The target is peptidase M23 from Fodinibius.

Target sequence: MNTYSDYNFGKVMDYPDNRDALYLFDFSQGYDADFIRSKEWGIGKYNEKRSNMYLESMFHNERNVHMGIDIWTQTGAPVFSFWDGEVAYIQNNDQPGDYGPTIVIKYELNDSPLYALYGHLSEEALEMVSVGEAIKKGQKIATLGSQGVNGGWAPHLHFQLSVEDPQEADMPGVVAPENREEALQTFPDPRIVLGDLY

Starting nanobody, numbered sequentially along the chain: QVQLQESGGGLVQPGGSLRLSCAASGSVFVIMGAGWYRQAPGKQREQVATISGRRGIKYADSVKGRFTISRDNAKNTVYLQMNSLKPEDTAVYYCNAVVLDEDGLLVESWGQGTQVTVSS

This is the structural model for those sequences.
Amino acid sequence: MNTYSDYNFGKVMDYPDNRDALYLFDFSQGYDADFIRSKEWGIGKYNEKRSNMYLESMFHNERNVHMGIDIWTQTGAPVFSFWDGEVAYIQNNDQPGDYGPTIVIKYELNDSPLYALYGHLSEEALEMVSVGEAIKKGQKIATLGSQGVNGGWAPHLHFQLSVEDPQEADMPGVVAPENREEALQTFPDPRIVLGDLY
Amino acid sequence: QVQLQESGGGLVQPGGSLRLSCAASGSVFVIMGAGWYRQAPGKQREQVATISGRRGIKYADSVKGRFTISRDNAKNTVYLQMNSLKPEDTAVYYCNAVVLDEDGLLVESWGQGTQVTVSS
Repeated sequence: MNTYSDYNFGKVMDYPDNRDALYLFDFSQGYDADFIRSKEWGIGKYNEKRSNMYLESMFHNERNVHMGIDIWTQTGAPVFSFWDGEVAYIQNNDQPGDYGPTIVIKYELNDSPLYALYGHLSEEALEMVSVGEAIKKGQKIATLGSQGVNGGWAPHLHFQLSVEDPQEADMPGVVAPENREEALQTFPDPRIVLGDLY
Repeated sequence: QVQLQESGGGLVQPGGSLRLSCAASGSVFVIMGAGWYRQAPGKQREQVATISGRRGIKYADSVKGRFTISRDNAKNTVYLQMNSLKPEDTAVYYCNAVVLDEDGLLVESWGQGTQVTVSS
């Protein structure tokens, strides 16, 4: 059951409302940036096991279970807050394979905190908002970063929820399969605020 | 095509130090993650240290506090500083990396190995 079904959340990016216009990638077979770039809008799924995409263990790539949703599009595409909230953390996770510029916003929904991570942003995003700043639904908070600043990836938003305070602008974006059941409780399906992108 | 080249191995006395380097060349946009592994004769290859953006730095218990992994992203090079070396550190050391190539593919590559020998 979607615990937020009576909220009218905003979109985090300007993807078409028609779900058929969103290409649903299968990253279980690996990563191909040229193929990704060939699609105007692409979706990377929550709870997807992604072999050969993350270096958690070089001999156990099948243990890379994705805890957010990716929205693949162009560098510079605007990113918006889905609801009213407050900027909790800002950080540049600037190592290859990491989130690059990252914003975490704290929301109060049904009298409980919910944190959202917006990752792979442009360096401009580090200056567009400040920690402690009040954010309104639909406010532009960032743009997508290029491959050179976003950790080396094709341009996309990594969007991830946490019911726990991450304490910094970082969250485990993948977990091992043995930790999956616990992780699904901590990092709920982002579709509870994004809607049925797939 | 991605090639990894190790260097810096050799013969050293117990208690000595060596610094291994692993340079990535060819179709390399960026090293996404890397590690050092070692294999002594008749033994299985074992992980020594790894470095990546999401996972940070990890060490095998047997080298913790003595070895330091690091990288220079501008040079596409990964290093292993080995201090307080012991005879049991004697092995062939291999660099392994996952590289995002210039065609946008993730490619895993291994170096040829460099011999480290610790003996009096």

All structures and outcomes here come from computer prediction, and nothing is measured in a lab.

## Design 1: Arg54His

In the binder's CDR2, Arg54 lies against target Asp98 and Tyr99 and hydrogen-bonds to the tyrosine. What does a shorter, ring-shaped side chain do here?

Result: Arg54His ranks better and becomes the working design. His54 keeps both neighbours, adds target Pro172, and trades the old hydrogen bond for bonds to Asp170 and the Met171 backbone. The compact polar ring probably fits this acidic patch more neatly.

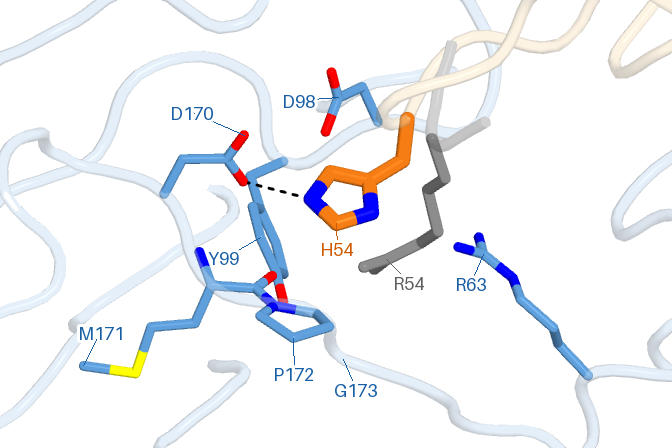
Arg54His near target Asp98, Tyr99 and Asp170, with the old side chain gray, the new one orange and target residues blue. Throughout, dashed lines are the polar contacts of just the one model drawn; the description keeps to bonds found in a majority of the models.

## Design 2: Leu100Asp/Gly104Ile/Leu105Phe

In CDR3, Leu100 touches target Tyr31 and Gly152, Gly104 forms a backbone-to-backbone hydrogen bond with target Ala33, and Leu105 meets target Asp32. How does the loop respond to changing all three?

Result: It ranks far worse, and no reliable binding pose emerges. Charge in a nonpolar contact or bulk at the glycine could be responsible, but the edits cannot be separated.

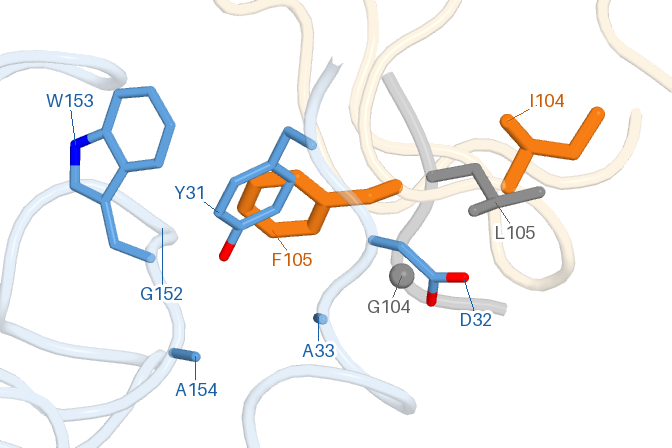
Gly104Ile and Leu105Phe, overlaid on the earlier pose near target Tyr31, Asp32 and Ala33.

## Design 3: Gly53Lys

CDR2's Gly53 grazes target Gln95, Pro96 and Asp98. What happens with a lysine near that aspartate?

Result: Predicted binding is far weaker, and the model cannot place the binder with confidence. There may be no room for a side chain.

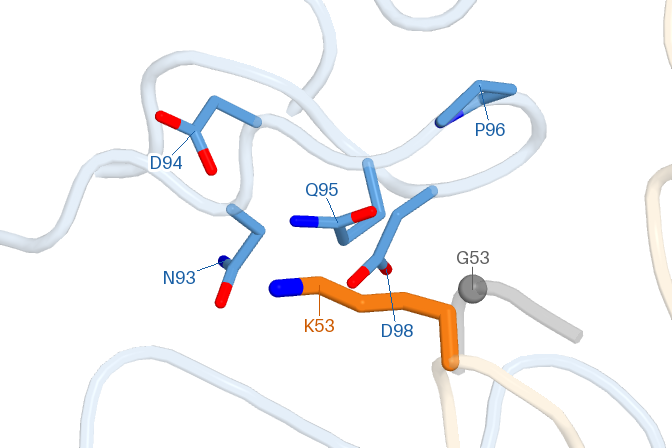
Gly53Lys beside target Gln95, Pro96 and Asp98.

## Design 4: Phe29Pro

Phe29, in CDR1, rests on target Gln147. How does proline compare?

Result: The design ranks worse, with an uncertain pose. Proline removes the aromatic surface and restricts the backbone, and either could matter.

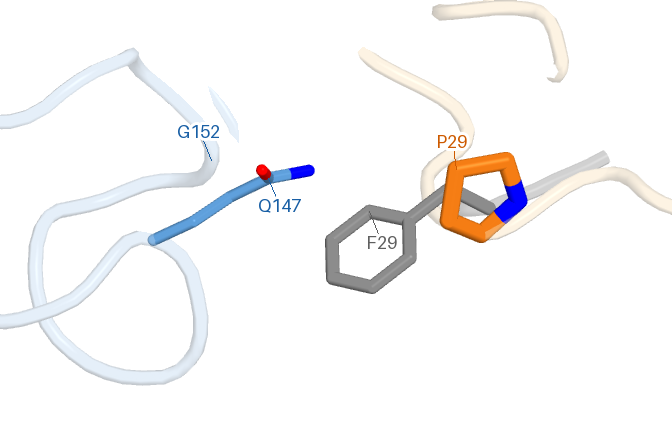
Phe29Pro near target Gln147 and Gly152.

## Design 5: Val98Ile/Leu106Ser

In CDR3, Val98 contacts target Leu55 and Met58, while Leu106 contacts target Tyr31 and Met53. What follows when one grows and the other turns small and polar?

Result: The pair ranks far worse and yields no dependable pose. Serine plausibly gives up hydrophobic packing, though crowding by isoleucine is also possible.

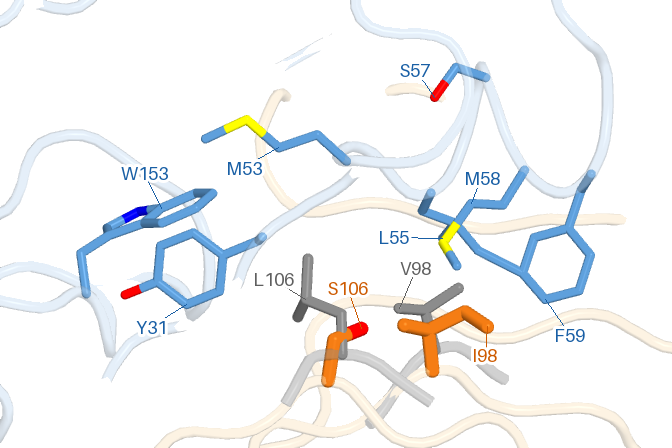
Val98Ile/Leu106Ser among target Tyr31, Met53, Leu55 and Met58.

## Design 6: Gly35Leu/Gly104Leu

The binder's Gly35, in CDR1, has no consistent target contact, while Gly104 bonds to the backbone of target Ala33. What does leucine do at both?

Result: Binding is predicted to be far weaker, and the pose is unresolved. Either leucine might distort the binder's own structure.

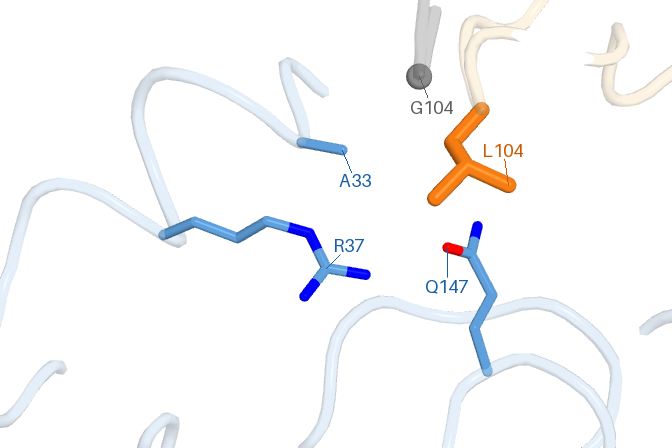
Gly104Leu near target Ala33, Arg37 and Gln147.

## Design 7: Gly33Asn

CDR1's Gly33 only brushes target Met58. What does a small polar side chain change?

Result: This edit alone ranks far worse, leaving no trustworthy pose. The glycine probably lets the target's loop approach closely.

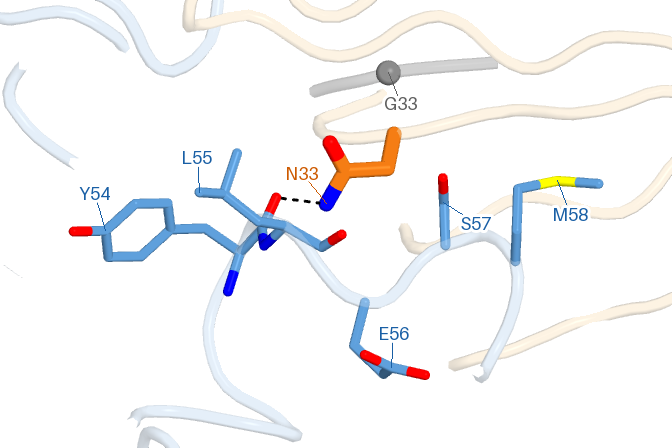
Gly33Asn beside the target loop from Tyr54 to Met58.

## Design 8: Val30Trp/Ser52Trp

Val30 in CDR1 sits against target Pro96, and Ser52 in CDR2 scarcely reaches target Met58. How do two tryptophans fare?

Result: The design ranks far better and becomes the working design, in a shifted pose. Trp30 keeps target Pro96 and adds Gly148, Gly151 and Gly152. Trp52 lies among target Tyr54, Phe59, Arg63, Gly97 and Trp153, hydrogen-bonding to the Gly97 backbone. Binder His54 gains bonds to target Gln91 and Asn93.

Flat rings suit both exposed glycine backbone and aromatic clusters, so the tryptophans probably fill vacant space. Their separate shares are unknown.

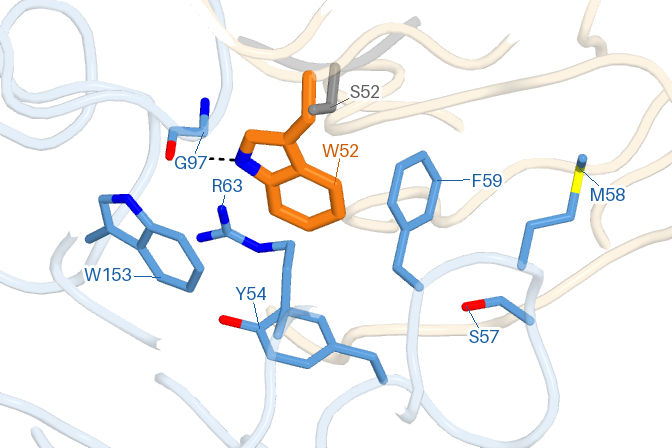
Ser52Trp among target Tyr54, Phe59, Arg63, Gly97 and Trp153.

## Design 9: Ile31Tyr/Gly104Phe

CDR1's Ile31 lightly touches target Pro96, and Gly104 holds its backbone bond to target Ala33. What do aromatics do at these sites?

Result: They rank far worse, with no credible pose. Every design that replaces Gly104 so far ranks far worse, which suggests it needs to stay small, but each includes other edits.

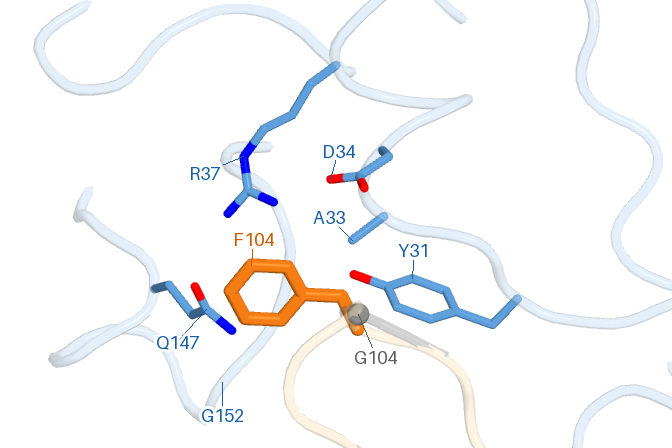
Gly104Phe, overlaid on the earlier pose near target Tyr31, Ala33 and Asp34.

## Design 10: Leu106Trp

The binder's Leu106 now nestles among target Tyr31, Met53, Tyr54 and Trp153. How does tryptophan compare?

Result: Leu106Trp is predicted to bind more weakly. It gains a hydrogen bond to the target's Gly152 backbone but loses Met53. Other contacts rearrange, with binder Met32 leaving target Pro96 and Gly97. The ring seems too large to fit without disturbing its surroundings.

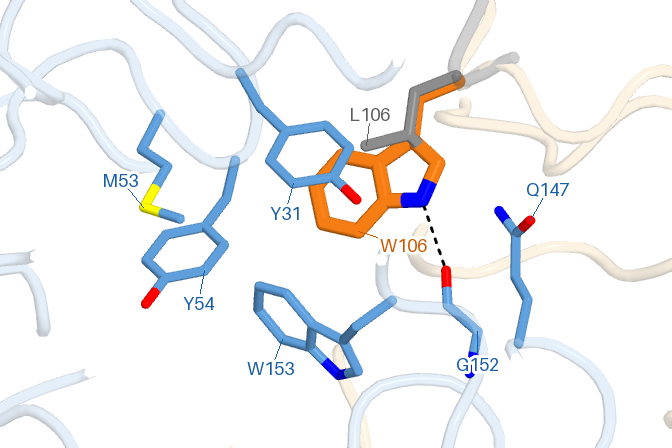
Leu106Trp near target Tyr31, Met53, Tyr54 and Trp153, with the old binder overlaid on the new pose.

## Design 11: Ile51Leu/Leu106Phe

CDR2's Ile51 skims target Phe59, and Leu106 occupies the same hydrophobic pocket. What about an isomer at the first and a smaller aromatic at the second?

Result: The ranking is far worse. Leu51 still skims Phe59, but Phe106 loses target Met53 and Tyr54. Binder His54 loses its bonds to target Gln91, Asn93 and Glu168, and binder Glu108 sits near the like-charged target Glu56. The pocket may prefer leucine's shape, although Leu51 could contribute.

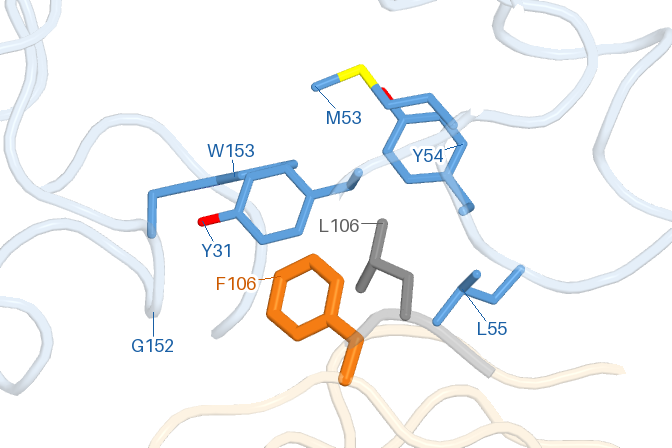
Leu106Phe near target Tyr31, Met53, Tyr54 and Trp153.

## Design 12: Met32Ile/Arg55Lys

CDR1's Met32 contacts target Pro96, Gly97 and Trp153. CDR2's Arg55 lies against target Glu168 and Asp170, forming salt bridges with them. Do conservative swaps matter?

Result: This design ranks worse. Ile32 keeps the same partners, and Lys55 keeps the salt bridges without the packing. Binder His54 loses its bonds to target Gln91 and Glu168. These modest changes do not clearly explain the drop.

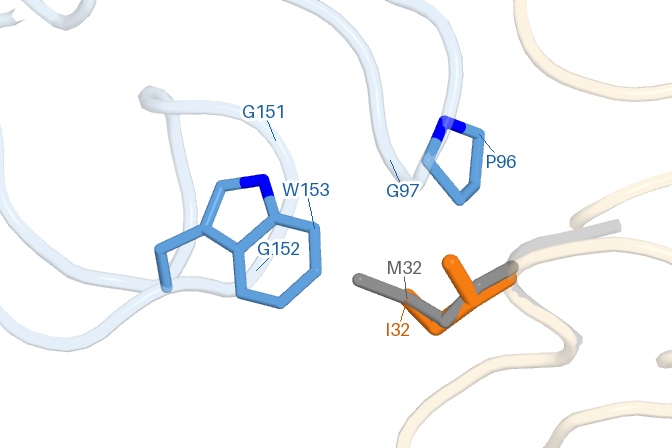
Met32Ile against target Pro96, Gly97 and Trp153.

## Design 13: Asn96Val/Gly104Met/Glu108Arg

In CDR3, Asn96 touches target Ser57 and Met58 and hydrogen-bonds to the Met58 backbone. Gly104 pairs with target Ala33, and Glu108 touches target Leu55 and Ser57. What is the combined effect?

Result: Predicted binding is far weaker, and no pose is convincing. Valine's side chain cannot hydrogen-bond and Gly104 again gains bulk, so the charge reversal cannot be judged separately.

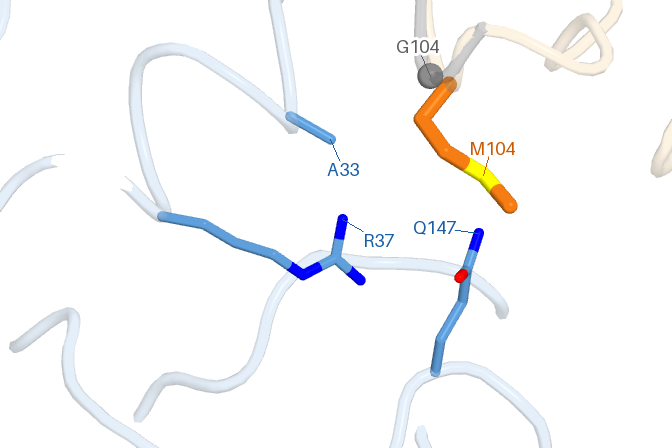
Gly104Met, overlaid on the earlier pose near target Ala33, Arg37 and Gln147.

## Design 14: Lys58Tyr/Asn96Gln

CDR2's Lys58 forms a salt bridge with target Glu62, and Asn96 bonds to the target's Met58 backbone. How do a neutral ring and a longer amide compare?

Result: They rank worse. Neither new residue holds a lasting target contact, and binder His54 loses its bonds to target Gln91 and Asn93. Tyrosine lacks the charge and glutamine may overreach, so either could be costly.

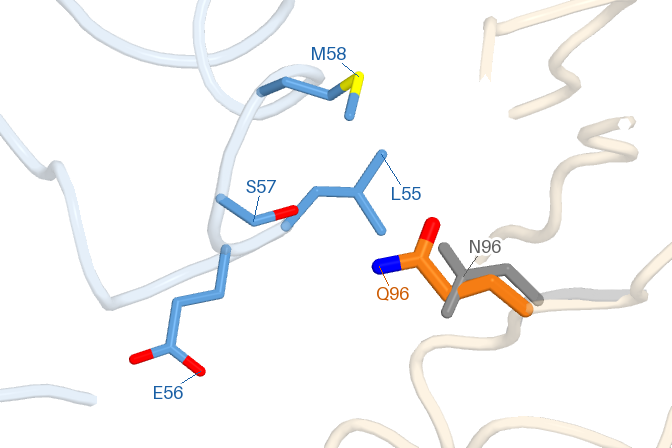
Asn96Gln beside target Ser57 and Met58.

## Design 15: Trp52Ala

The binder's Trp52 touches target Tyr54, Phe59, Arg63, Gly97 and Trp153 and bonds to the Gly97 backbone. What happens without the ring?

Result: The binder is predicted to bind more weakly. Ala52 reaches only target Phe59, and binder His54 loses its bonds to target Gln91 and Glu168. This single edit supports a role for Trp52 itself, probably in both filling space and positioning CDR2.

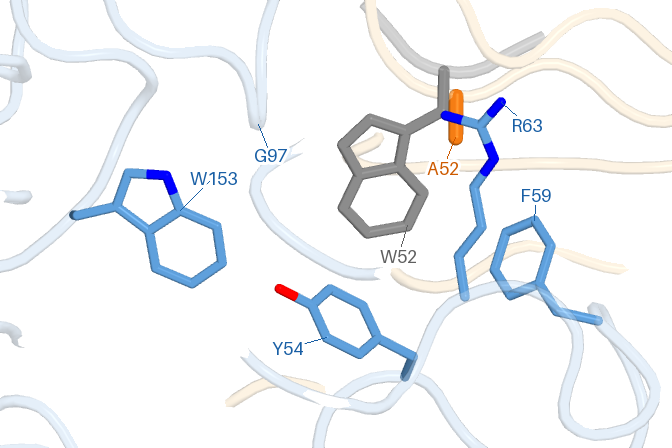
Trp52Ala among target Tyr54, Phe59, Arg63, Gly97 and Trp153.

## Design 16: Gly33Arg/Arg55Asn/Leu106Pro

The binder's Gly33 now grazes target Phe59, Arg55 pairs with target Glu168 and Asp170, and Leu106 sits by target Tyr31, Met53, Tyr54 and Trp153. Where does changing all three lead?

Result: It ranks far worse, without a settled pose. Positions 33 and 106 are the likelier causes, since a single edit at each has already ranked lower.

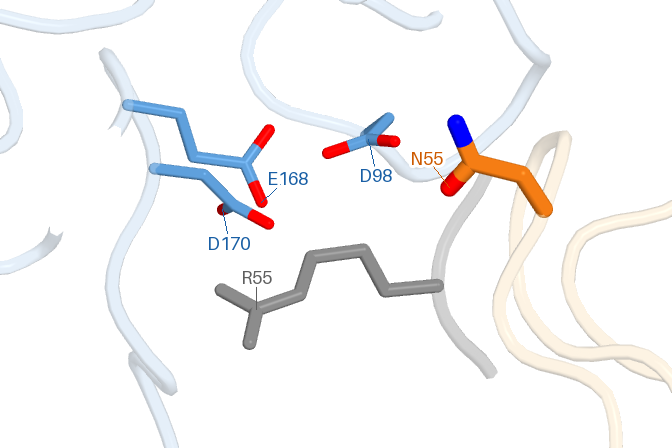
Arg55Asn, overlaid on the earlier pose near target Asp98, Glu168 and Asp170.

## Design 17: Arg55Asn/Asp103Gly/Glu108Ser

The binder's Arg55 has its salt bridges to target Glu168 and Asp170. In CDR3, Asp103 hardly touches target Asp34, and Glu108 lies on target Leu55 and Ser57. What does removing these charges do?

Result: The design ranks better and becomes the working design. Asn55 hydrogen-bonds to target Asp170, so the salt bridges are dispensable in this combination. Gly103 stays marginal. Ser108 and binder framework residue Trp110 both bond to the target's Glu56 backbone, while binder His54 loses its bond to target Glu168.

Removing acids near target Asp34 and Glu56 may ease repulsion, but no edit can be credited alone.

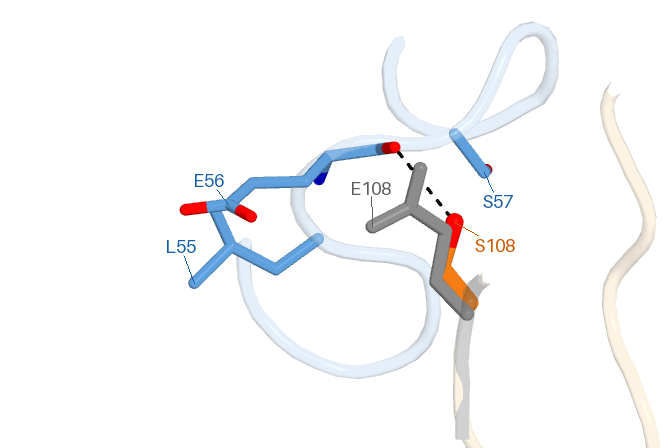
Glu108Ser beside target Leu55, Glu56 and Ser57.

## The final design

Design 17 is the best overall. It carries Val30Trp/Ser52Trp/Arg54His/Arg55Asn/Asp103Gly/Glu108Ser, ranks far better than the start and has a confidently predicted interface.

Final sequence: QVQLQESGGGLVQPGGSLRLSCAASGSVFWIMGAGWYRQAPGKQREQVATIWGHNGIKYADSVKGRFTISRDNAKNTVYLQMNSLKPEDTAVYYCNAVVLDEGGLLVSSWGQGTQVTVSS

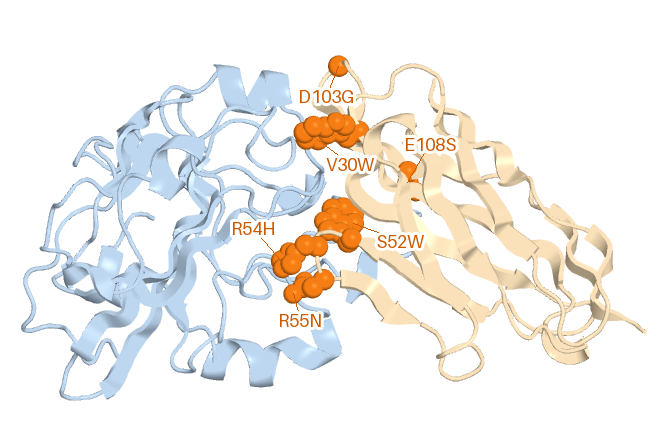
The final complex, with the target pale blue, the binder pale orange and the changed side chains as orange spheres.

## What this target wants

The predictions favor a hydrophobic centre with carefully sized side chains. Binder Trp52 fills the space by target Tyr54, Phe59 and Gly97, and Trp30, introduced alongside it, covers target Pro96 and nearby glycines. Binder Leu106 suits the pocket at target Tyr31, Met53, Tyr54 and Trp153 better than the alternatives tried, and Phe29 is worth keeping against target Gln147.

Around that centre, they favor compact hydrogen-bonding residues, most clearly binder His54, which ends up bonded to target Gln91, Asn93, Asp98 and Asp170. Evidence from combined edits also supports binder Asn55, Asn96 and Ser108, along with Lys58 opposite target Glu62.

They disfavor added side chains at binder Gly33 and Gly53, probably also at Gly104, as well as proline at 29 and aromatics at 106. Acidic binder residues near target Asp34 and Glu56 may also be best avoided.